The target is a HEPN domain-containing protein from unclassified Bacteroidota.

Target sequence: MKEVRPQEWIEIAYSRLEDAQFLLVDERVRTGTAQVYFAVYYACRALLEEEDFYFERHASVTGNVGRVTRYRERLDTSFPTAMQYRREQCDYELFAPDPDDADRWCRKAERFIERAETLL

Starting antibody Fv, with heavy (HC) and light (LC) chains each numbered sequentially: VH: QVQLQQSGAELVKPGASVKISCKASGYNFTMYSINWVKQRPGKGLEWIGQISSRSGYTNYNGKFKGKATLTADKSSSTAYMQFSSLTSEDSAVYFCARSRLPFSAYFDYWGQGTTLTVSS VL: DIQMTQTTSSLSASLGDRVSISCRASQDISNYLNWYQQKPDGTVKLLIHYASTLASGVPSRFSGSGFGTDYSLTITNLEQEDIATYFCQQDRSAPFTFGAGTKLEIK

Folding the sequences together gives this model.
């Protein structure tokens, strides 16, 4: 039971990005940004597990994609850690991100996930 | 072989209601949204709205709010669009089309179209 | 709402030609621009999304370009099967709006 294939992580990533899109349209920017982060996280998990890398900590998942040469060459591998930081800011800050920034991050996540899917 | 199969042509009187179906096959229905598009000669294409097959959330073009109702049935992999209070301006070809995400809406597969004629 | 303008309603060309179809948005759409082909029988197919990304199974003689408000679809080595109407559509923001279409004819 329970070995999730890399393509199944991509499906979960898209499901999270759908949630982000609905939240952002409903002006729930902090929660939407968190869902963008999770979408990117699951795409990173797919990429790493395609290369037989398994990490338990989220920061290790987002932080290690760039150590695989073909991913570093084909993806913006700094984007996952940027999204982790932005999600953390949403958890501990008195203000929400600019809605336009959150929308831009959501769109960048879509492109990141599309590219990640092509590398599996 | 992704396929969206729409119900057949409809001829109805003004004031009636109609329900058009869009049956999906060849992919996981719950991982995509279904969009509906109206085509009238001389008026081009108009996006009516969308429904997430996963969550049931809907988003409507304001022009069609209150006119169209979108639903989806996961068990039959079928999306529906119901129109009420039909007028001659509703005569058109109606397409269903899928998108991976609701608000990044490029439509990678389209149904064959359903012709609706509203005639007194 | 973002309005999409295709100023050329029809275009006539010869087999083997290179043609370009223009599309202009009423505001910056940041490459969230898609192109569709509708054959004479009514069937619709995605050609390009995100301004320049070719959809699966689409021949490489189709290409998209542009940025900001101005976009184009280019078809090289025109073939008989390319007789169709071509629509641009933006997905920058809902409602997702379409251009009026450009009908391509061979002669």
């Amino acid at each position: 039971m329970k070995e999730v294939r890399p393509q199944e992580w991509i499906e979960i990533a898209y499901s999270r990005l759908e949630d982000a899109q609905f939240l952002l349209v409903d002006e729930r920017v902090r929660t939407g940004t968190a869902q963008v982060y999770f979408a990117v996280y699951y795409a990173c998990r797919a990429l790493l597990e395609e290369e037989d890398f398994y990490f338990e900590r989220h920061a290790s998942v987002t932080g290690n994609v760039g150590r695989v040469t073909r991913y570093r060459e084909r993806l913006d591998t700094s984007f996952p850690t940027a999204m982790q930081y932005r999600r953390e800011q949403c958890d501990y800050e008195l203000f929400a991100p600019d809605p336009d920034d959150a929308d831009r991050w959501c769109r960048k996540a879509e492109r990141f996930i599309e590219r990640a899917e092509t590398l599996l | 072989q992704v396929q969206l199969q729409q119900s057949g042509a409809e001829l109805v009187k003004p004031g009636a209601s109609v329900k058009i179906s869009c049956k999906a096959s060849g992919y996981n229905f719950t991982m995509y949204s279904i969009n509906w598009v109206k085509q009238r000669p001389g008026k081009g294409l108009e996006w009516i709205g969308q429904i997430s097959s996963r969550s049931g959330y809907t988003n409507y073009n304001g022009k069609f709010k209150g006119k169209a109702t979108l639903t989806a049935d996961k068990s039959s992999s079928t999306a529906y669009m119901q129109f009420s209070s039909l007028t001659s301006e509703d005569s058109a070809v109606y397409f269903c089309a899928r998108s991976r995400l609701p608000f990044s809406a490029y439509f990678d597969y389209w149904g064959q179209g359903t012709t609706l004629t509203v005639s007194s | 709402d973002i309005q999409m303008t295709q100023t050329t309603s029809s275009l006539s060309a010869s087999l083997g030609d290179r043609v370009s179809i223009s599309c202009r948005a009423s505001q910056d759409i940041s490459n969230y621009l898609n192109w569709y082909q509708q054959k004479p029988d009514g069937t619709v197919k995605l050609l390009i999304h995100y301004a320049s990304t070719l959809a699966s199974g689409v021949p490489s003689r189709f290409s998209g370009s542009g940025f900001g408000t101005d976009y184009s679809l280019t078809i090289t080595n025109l073939e008989q099967e390319d007789i169709a109407t071509y629509f641009c559509q933006q997905d920058r923001s809902a409602p997702f709006t379409f251009g009026a279409g450009t009908k391509l004819e061979i002669k």

Every structure and binding outcome here comes from computation, not experiment.

## Step 1: LC 92

Problem: LC R92 forms a salt bridge with target D103 and a backbone hydrogen bond to target R107, whose positive charge lies near its own. What does R92→G do?

Solution: Predicted binding is about the same, so the parent sequence, our best design so far, stays. Glycine only grazes R107. Losing an attraction and a repulsion together may even out.

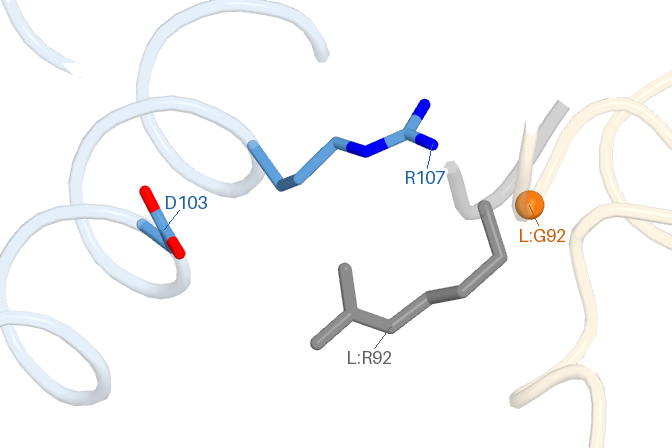
LC R92→G near target D103 and R107, with the old side chain gray, the new one orange and target residues blue. Each close-up shows one of several predicted models, with close polar atoms joined by dashes; the text counts only contacts that most of the models share.

## Step 2: HC 100, LC 32 and 92

Problem: HC R100 rests on target Y14 and pairs with E117, while LC Y32 lies against target R107 and hydrogen-bonds to R111. What follows from HC R100→K, LC Y32→F and LC R92→P?

Solution: The variant is predicted to bind much more weakly and is dropped. It has no reliable modelled placement, so the contacts cannot say which swap matters.

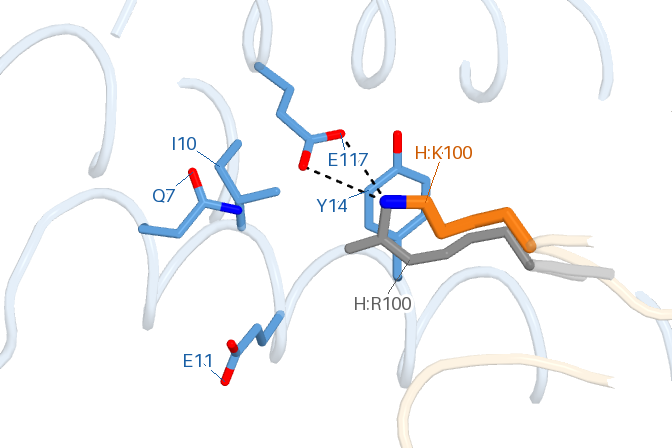
HC R100→K with target Y14, E11 and E117.

## Step 3: HC 54 and 102, LC 32

Problem: HC R54 hydrogen-bonds to target S15 and pairs with E18; HC P102 touches target E18 and F22. How do HC R54→W, HC P102→H and LC Y32→F fare?

Solution: They are computed to be highly unfavorable, and the parent sequence stands. The complex is too uncertain to read, though tryptophan cannot replace arginine's charge.

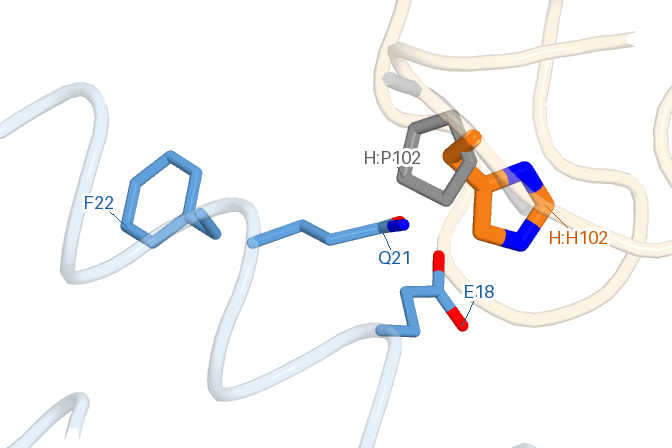
HC P102→H with target E18, Q21 and F22.

## Step 4: LC 91

Problem: LC D91 hydrogen-bonds to target R107 through its backbone. What about D91→L?

Solution: This swap is predicted to boost binding and enters the parent sequence. Leucine hardly reaches R107, and HC S104 loses its hydrogen bond to that residue, so the contacts leave the gain unexplained.

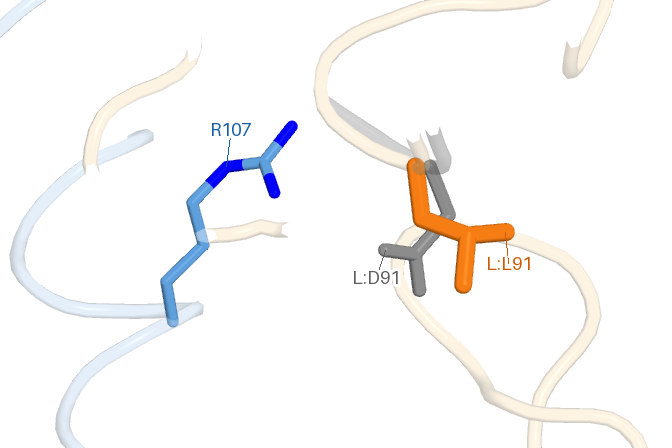
LC D91→L beside target R107.

## Step 5: HC 101 to 103

Problem: In the third HC loop, L101 touches target Y14, L17, E18 and E110; P102 touches E18, Q21 and F22; and F103 touches Q21 and V25, with a backbone bond to Q21. What happens with L101→F, P102→F and F103→I?

Solution: The design is predicted to bind more tightly, and all three swaps are kept. HC F101 spans target Y14, L17, E110 and E114. HC F102 lies on target Q21 and F22 and, unlike proline, has a backbone NH, which may explain its new bond to Q21. HC I103 retains its Q21 bond and reaches target L24 and R107. A closer nonpolar fit to the helices seems likely, but no swap can be credited alone.

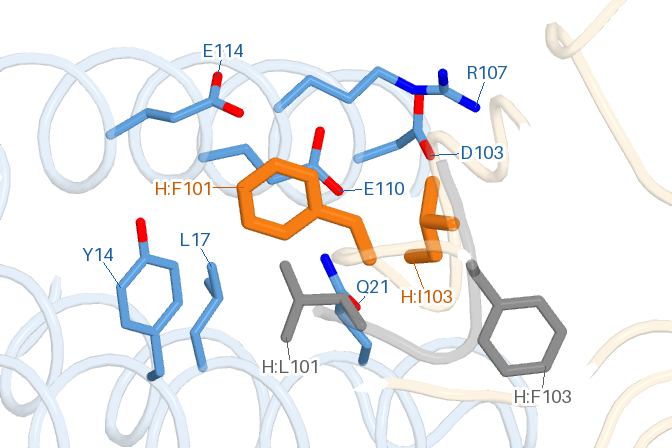
HC L101→F and F103→I with target Y14, L17, Q21, R107 and E110.

## Step 6: HC 102

Problem: HC F102 sits against target Q21 and F22, its backbone bonded to Q21. What is the effect of F102→L?

Solution: Predicted binding is far weaker, so phenylalanine stays. Leucine keeps those contacts and adds target E18, while HC Y57 loses target V25 and D26. The broad ring probably fits against target F22 better than a branched chain does.

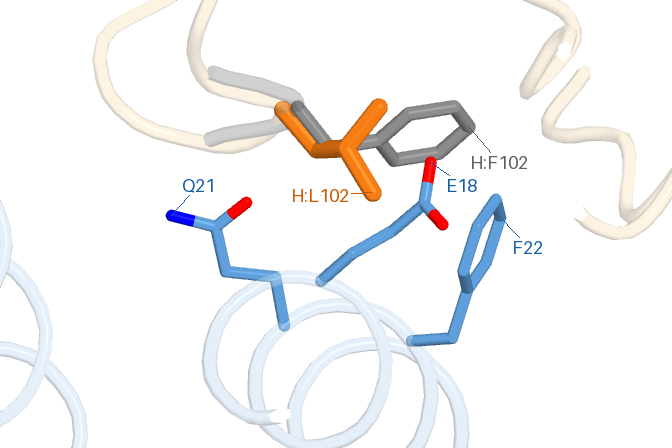
HC F102→L with target E18, Q21 and F22.

## Step 7: HC 31 and 57, LC 32

Problem: HC M31 touches target E11 and Y14, HC Y57 covers target F22, V25 and D26 and hydrogen-bonds to D26, and LC Y32 rests on target R107. How do HC M31→S, HC Y57→L and LC Y32→W compare?

Solution: The set is predicted to diminish binding sharply and is discarded. The antibody shifts: HC S31 hydrogen-bonds to target E11, HC L57 retains only F22, and LC W32 adds R111. The smaller HC side chains may give up too much surface.

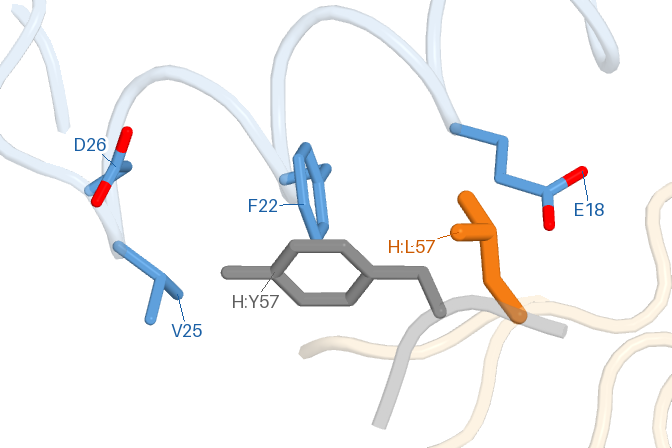
HC Y57→L with target F22, V25 and D26.

## Step 8: HC 52

Problem: HC S52 hydrogen-bonds to target E18 and touches F22. Where does S52→A lead?

Solution: It is computed to be roughly neutral, leaving the parent sequence unchanged. Alanine rests against E18, and HC S55 gains a hydrogen bond there, perhaps compensating. HC Y57 trades target V25 and D26 for E18 and D19, so its lost contacts are unlikely to explain step 6 alone.

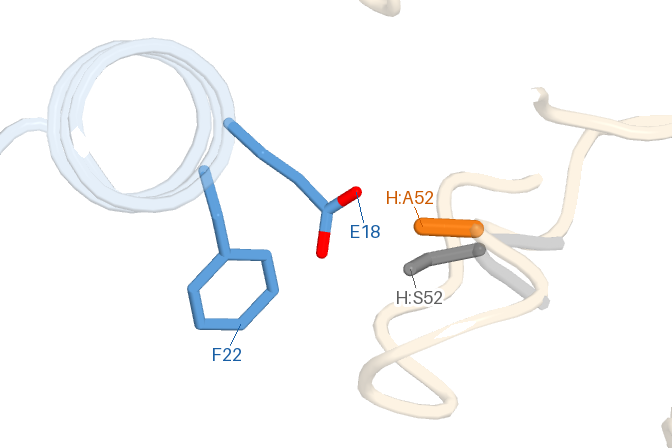
HC S52→A with target E18 and F22.

## Step 9: HC 52, 54 and 100

Problem: HC S52 bonds to target E18, HC R54 now pairs with E18 and D19, and HC R100 meets Y14 and E117. What comes of S52→R, R54→F and R100→A?

Solution: Much weaker binding is predicted, and none is kept. No dependable placement emerges; lost salt bridges and crowding at HC 52 are possible causes.

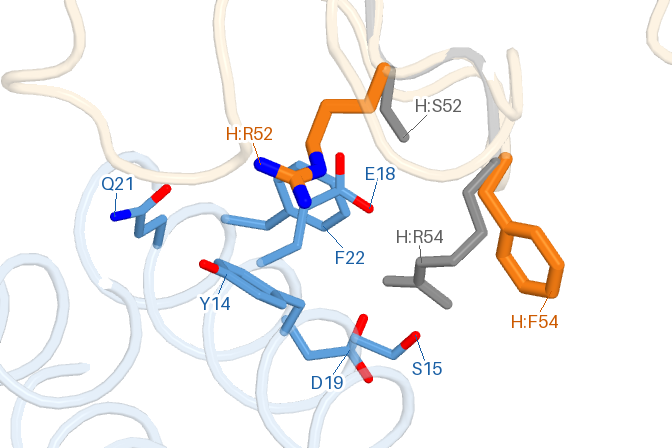
HC S52→R and R54→F, overlaid on the parent's pose, near target S15, E18, D19 and F22.

## Step 10: HC 100 and 104, LC 92

Problem: HC S104 hydrogen-bonds to target R107 and E110, LC R92 pairs with target D100 and D103, and HC R100 with target E117. What do HC R100→L, HC S104→H and LC R92→A do?

Solution: Together they are computed to be very unfavorable and are set aside. HC H104 bonds to target D103 and E110, HC L100 keeps only Y14, and LC A92 makes no lasting contact. Removing arginines that face acidic residues may outweigh anything histidine adds.

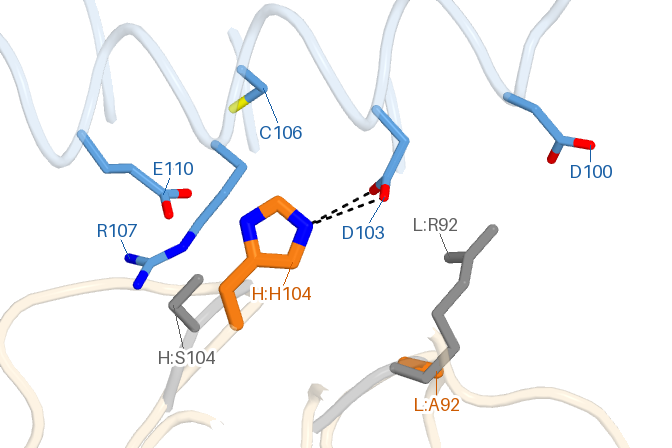
HC S104→H and LC R92→A with target D100, D103, R107 and E110.

## Step 11: HC 59 and 106, LC 32

Problem: HC N59 brushes target V25, HC Y106 hydrogen-bonds to target E114, and LC Y32 leans on target R107. What about HC N59→D, HC Y106→K and LC Y32→L?

Solution: This variant is predicted to bind far more weakly, so the parent sequence remains. HC K106 forms a salt bridge with target E114, LC L32 still meets R107, and HC D59 has no steady partner. The new ion pair may not repay the loss of the aromatic rings.

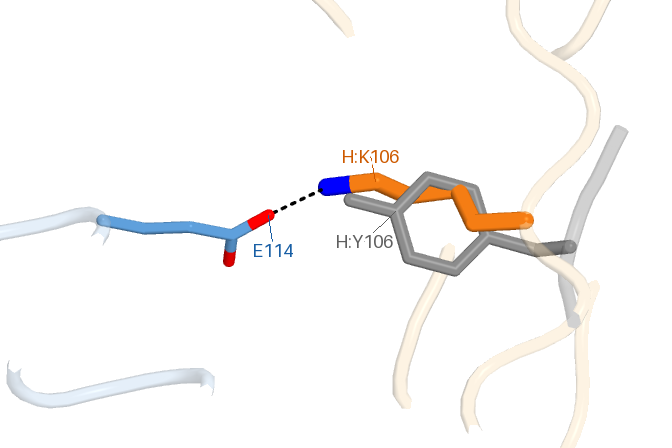
HC Y106→K beside target E114.

## Step 12: HC 54 and 100, LC 52

Problem: HC R54 pairs with target E18 and D19, HC R100 pairs with target E117, and LC S52 has no stable contact. How do HC R54→Y, HC R100→P and LC S52→D perform?

Solution: They are predicted to diminish binding greatly and are not retained. The modelled complex is unreliable, but each swap makes the antibody less positive, which probably suits this acidic surface poorly.

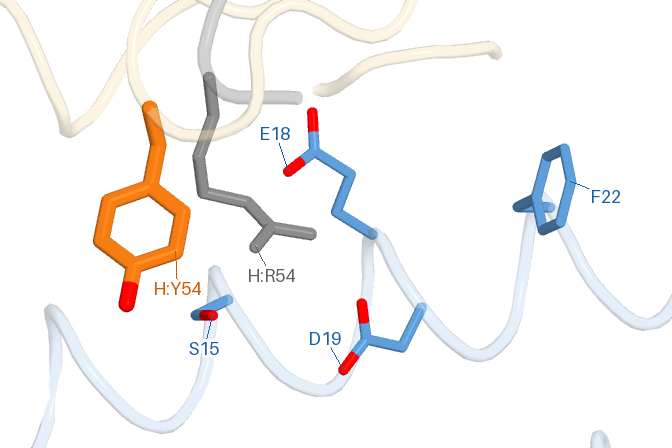
HC R54→Y with target S15, E18 and D19.

## Step 13: LC 31, 91 and 94

Problem: LC N31 and A94 have no steady target partners, while LC L91 now has a backbone bond to target R107. What happens with N31→K, L91→D and A94→S?

Solution: Tighter binding is predicted, and this becomes the parent sequence, undoing step 4. The restored LC D91 keeps the backbone bond, while LC K31 and S94 make no lasting contact. HC S55 and N59 settle against target F22 and V25, respectively, but HC R100 loses target E117 and HC Y106 loses E114. These contacts offer no clear explanation.

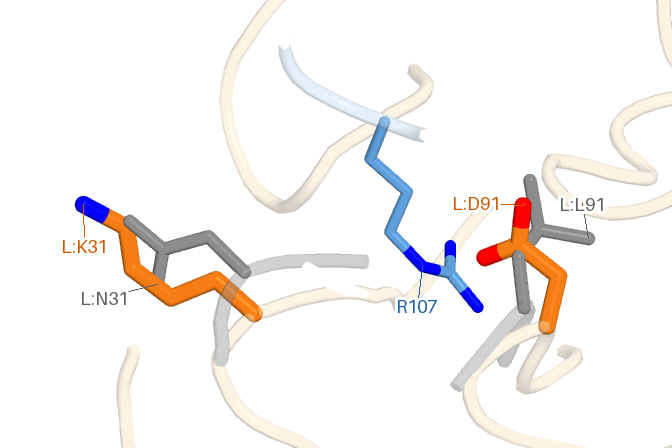
LC L91→D and N31→K, shown with target R107.

## Step 14: HC 100

Problem: HC R100 now simply lies against target Y14. What does R100→S change?

Solution: The swap is computed to be strongly unfavorable, so arginine stays. Serine leaves Y14 and only skims target E114, and HC R54 loses its salt bridge to target D19. Arginine's length and flat, charged tip probably suit a tyrosine surrounded by acids. That also fits the lysine, alanine, leucine and proline variants, though each carried other swaps.

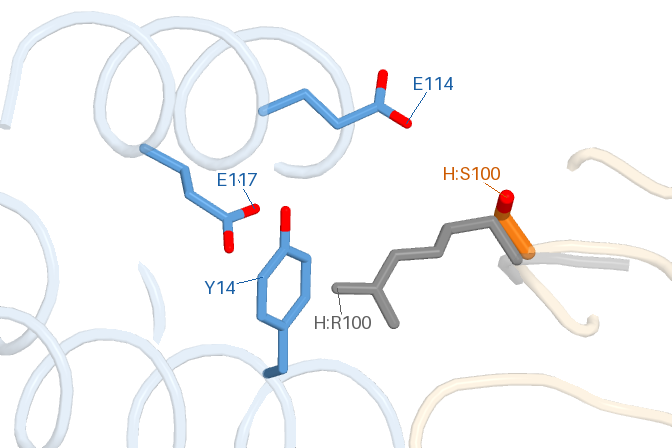
HC R100→S with target Y14, E114 and E117.

## Step 15: HC 52, 101 and 104

Problem: HC S52 bonds to target E18, HC F101 covers Y14, L17, E110 and E114, and HC S104 bonds to R107 and E110. What results from S52→P, F101→Y and S104→L?

Solution: The design is predicted to bind much more weakly and is dropped. It lacks a trustworthy placement, though replacing the serines removes hydroxyls that served charged partners.

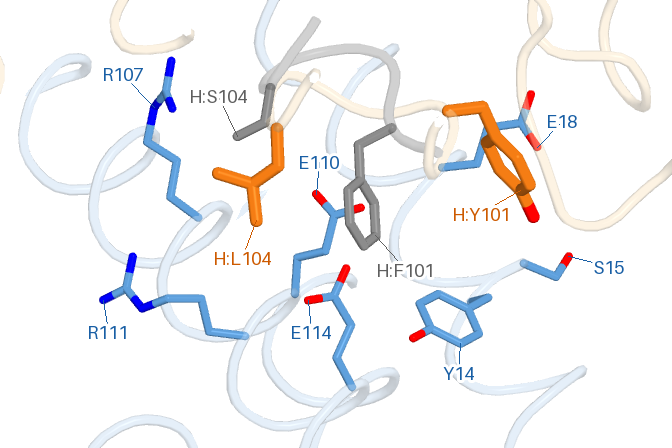
HC F101→Y and S104→L with target Y14, R107, E110 and E114.

## What the target wants

The best design comes from step 13 and is predicted to bind much more tightly than the start, with a confidently modelled interface. It carries HC L101→F, P102→F and F103→I, plus LC N31→K and A94→S.

Final sequence: VH: QVQLQQSGAELVKPGASVKISCKASGYNFTMYSINWVKQRPGKGLEWIGQISSRSGYTNYNGKFKGKATLTADKSSSTAYMQFSSLTSEDSAVYFCARSRFFISAYFDYWGQGTTLTVSS VL: DIQMTQTTSSLSASLGDRVSISCRASQDISKYLNWYQQKPDGTVKLLIHYASTLASGVPSRFSGSGFGTDYSLTITNLEQEDIATYFCQQDRSSPFTFGAGTKLEIK

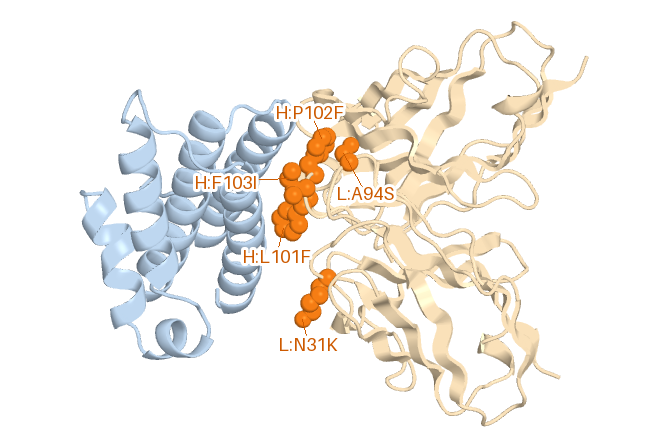
The final complex, with the target pale blue, the antibody pale orange and changed side chains as orange spheres.

The predictions favor a hydrophobic center at HC 101 to 103, covering target Y14, L17, Q21 and F22, with backbone bonds to Q21. Single swaps give the clearest support to phenylalanine at HC 102 and arginine at HC 100.

On evidence from combined swaps, they also favor HC R54 facing target E18 and D19, tyrosine at HC 57 over target F22, a small polar HC S104 between target R107 and E110, and LC Y32 against target R107. HC 52 tolerates alanine and LC 92 tolerates glycine in the backgrounds tested, while LC 91 shows no settled preference.

The computed results argue against shrinking HC 100 or 102, stripping positive charge from positions facing the target's acids, and putting bulky residues in place of the interface serines.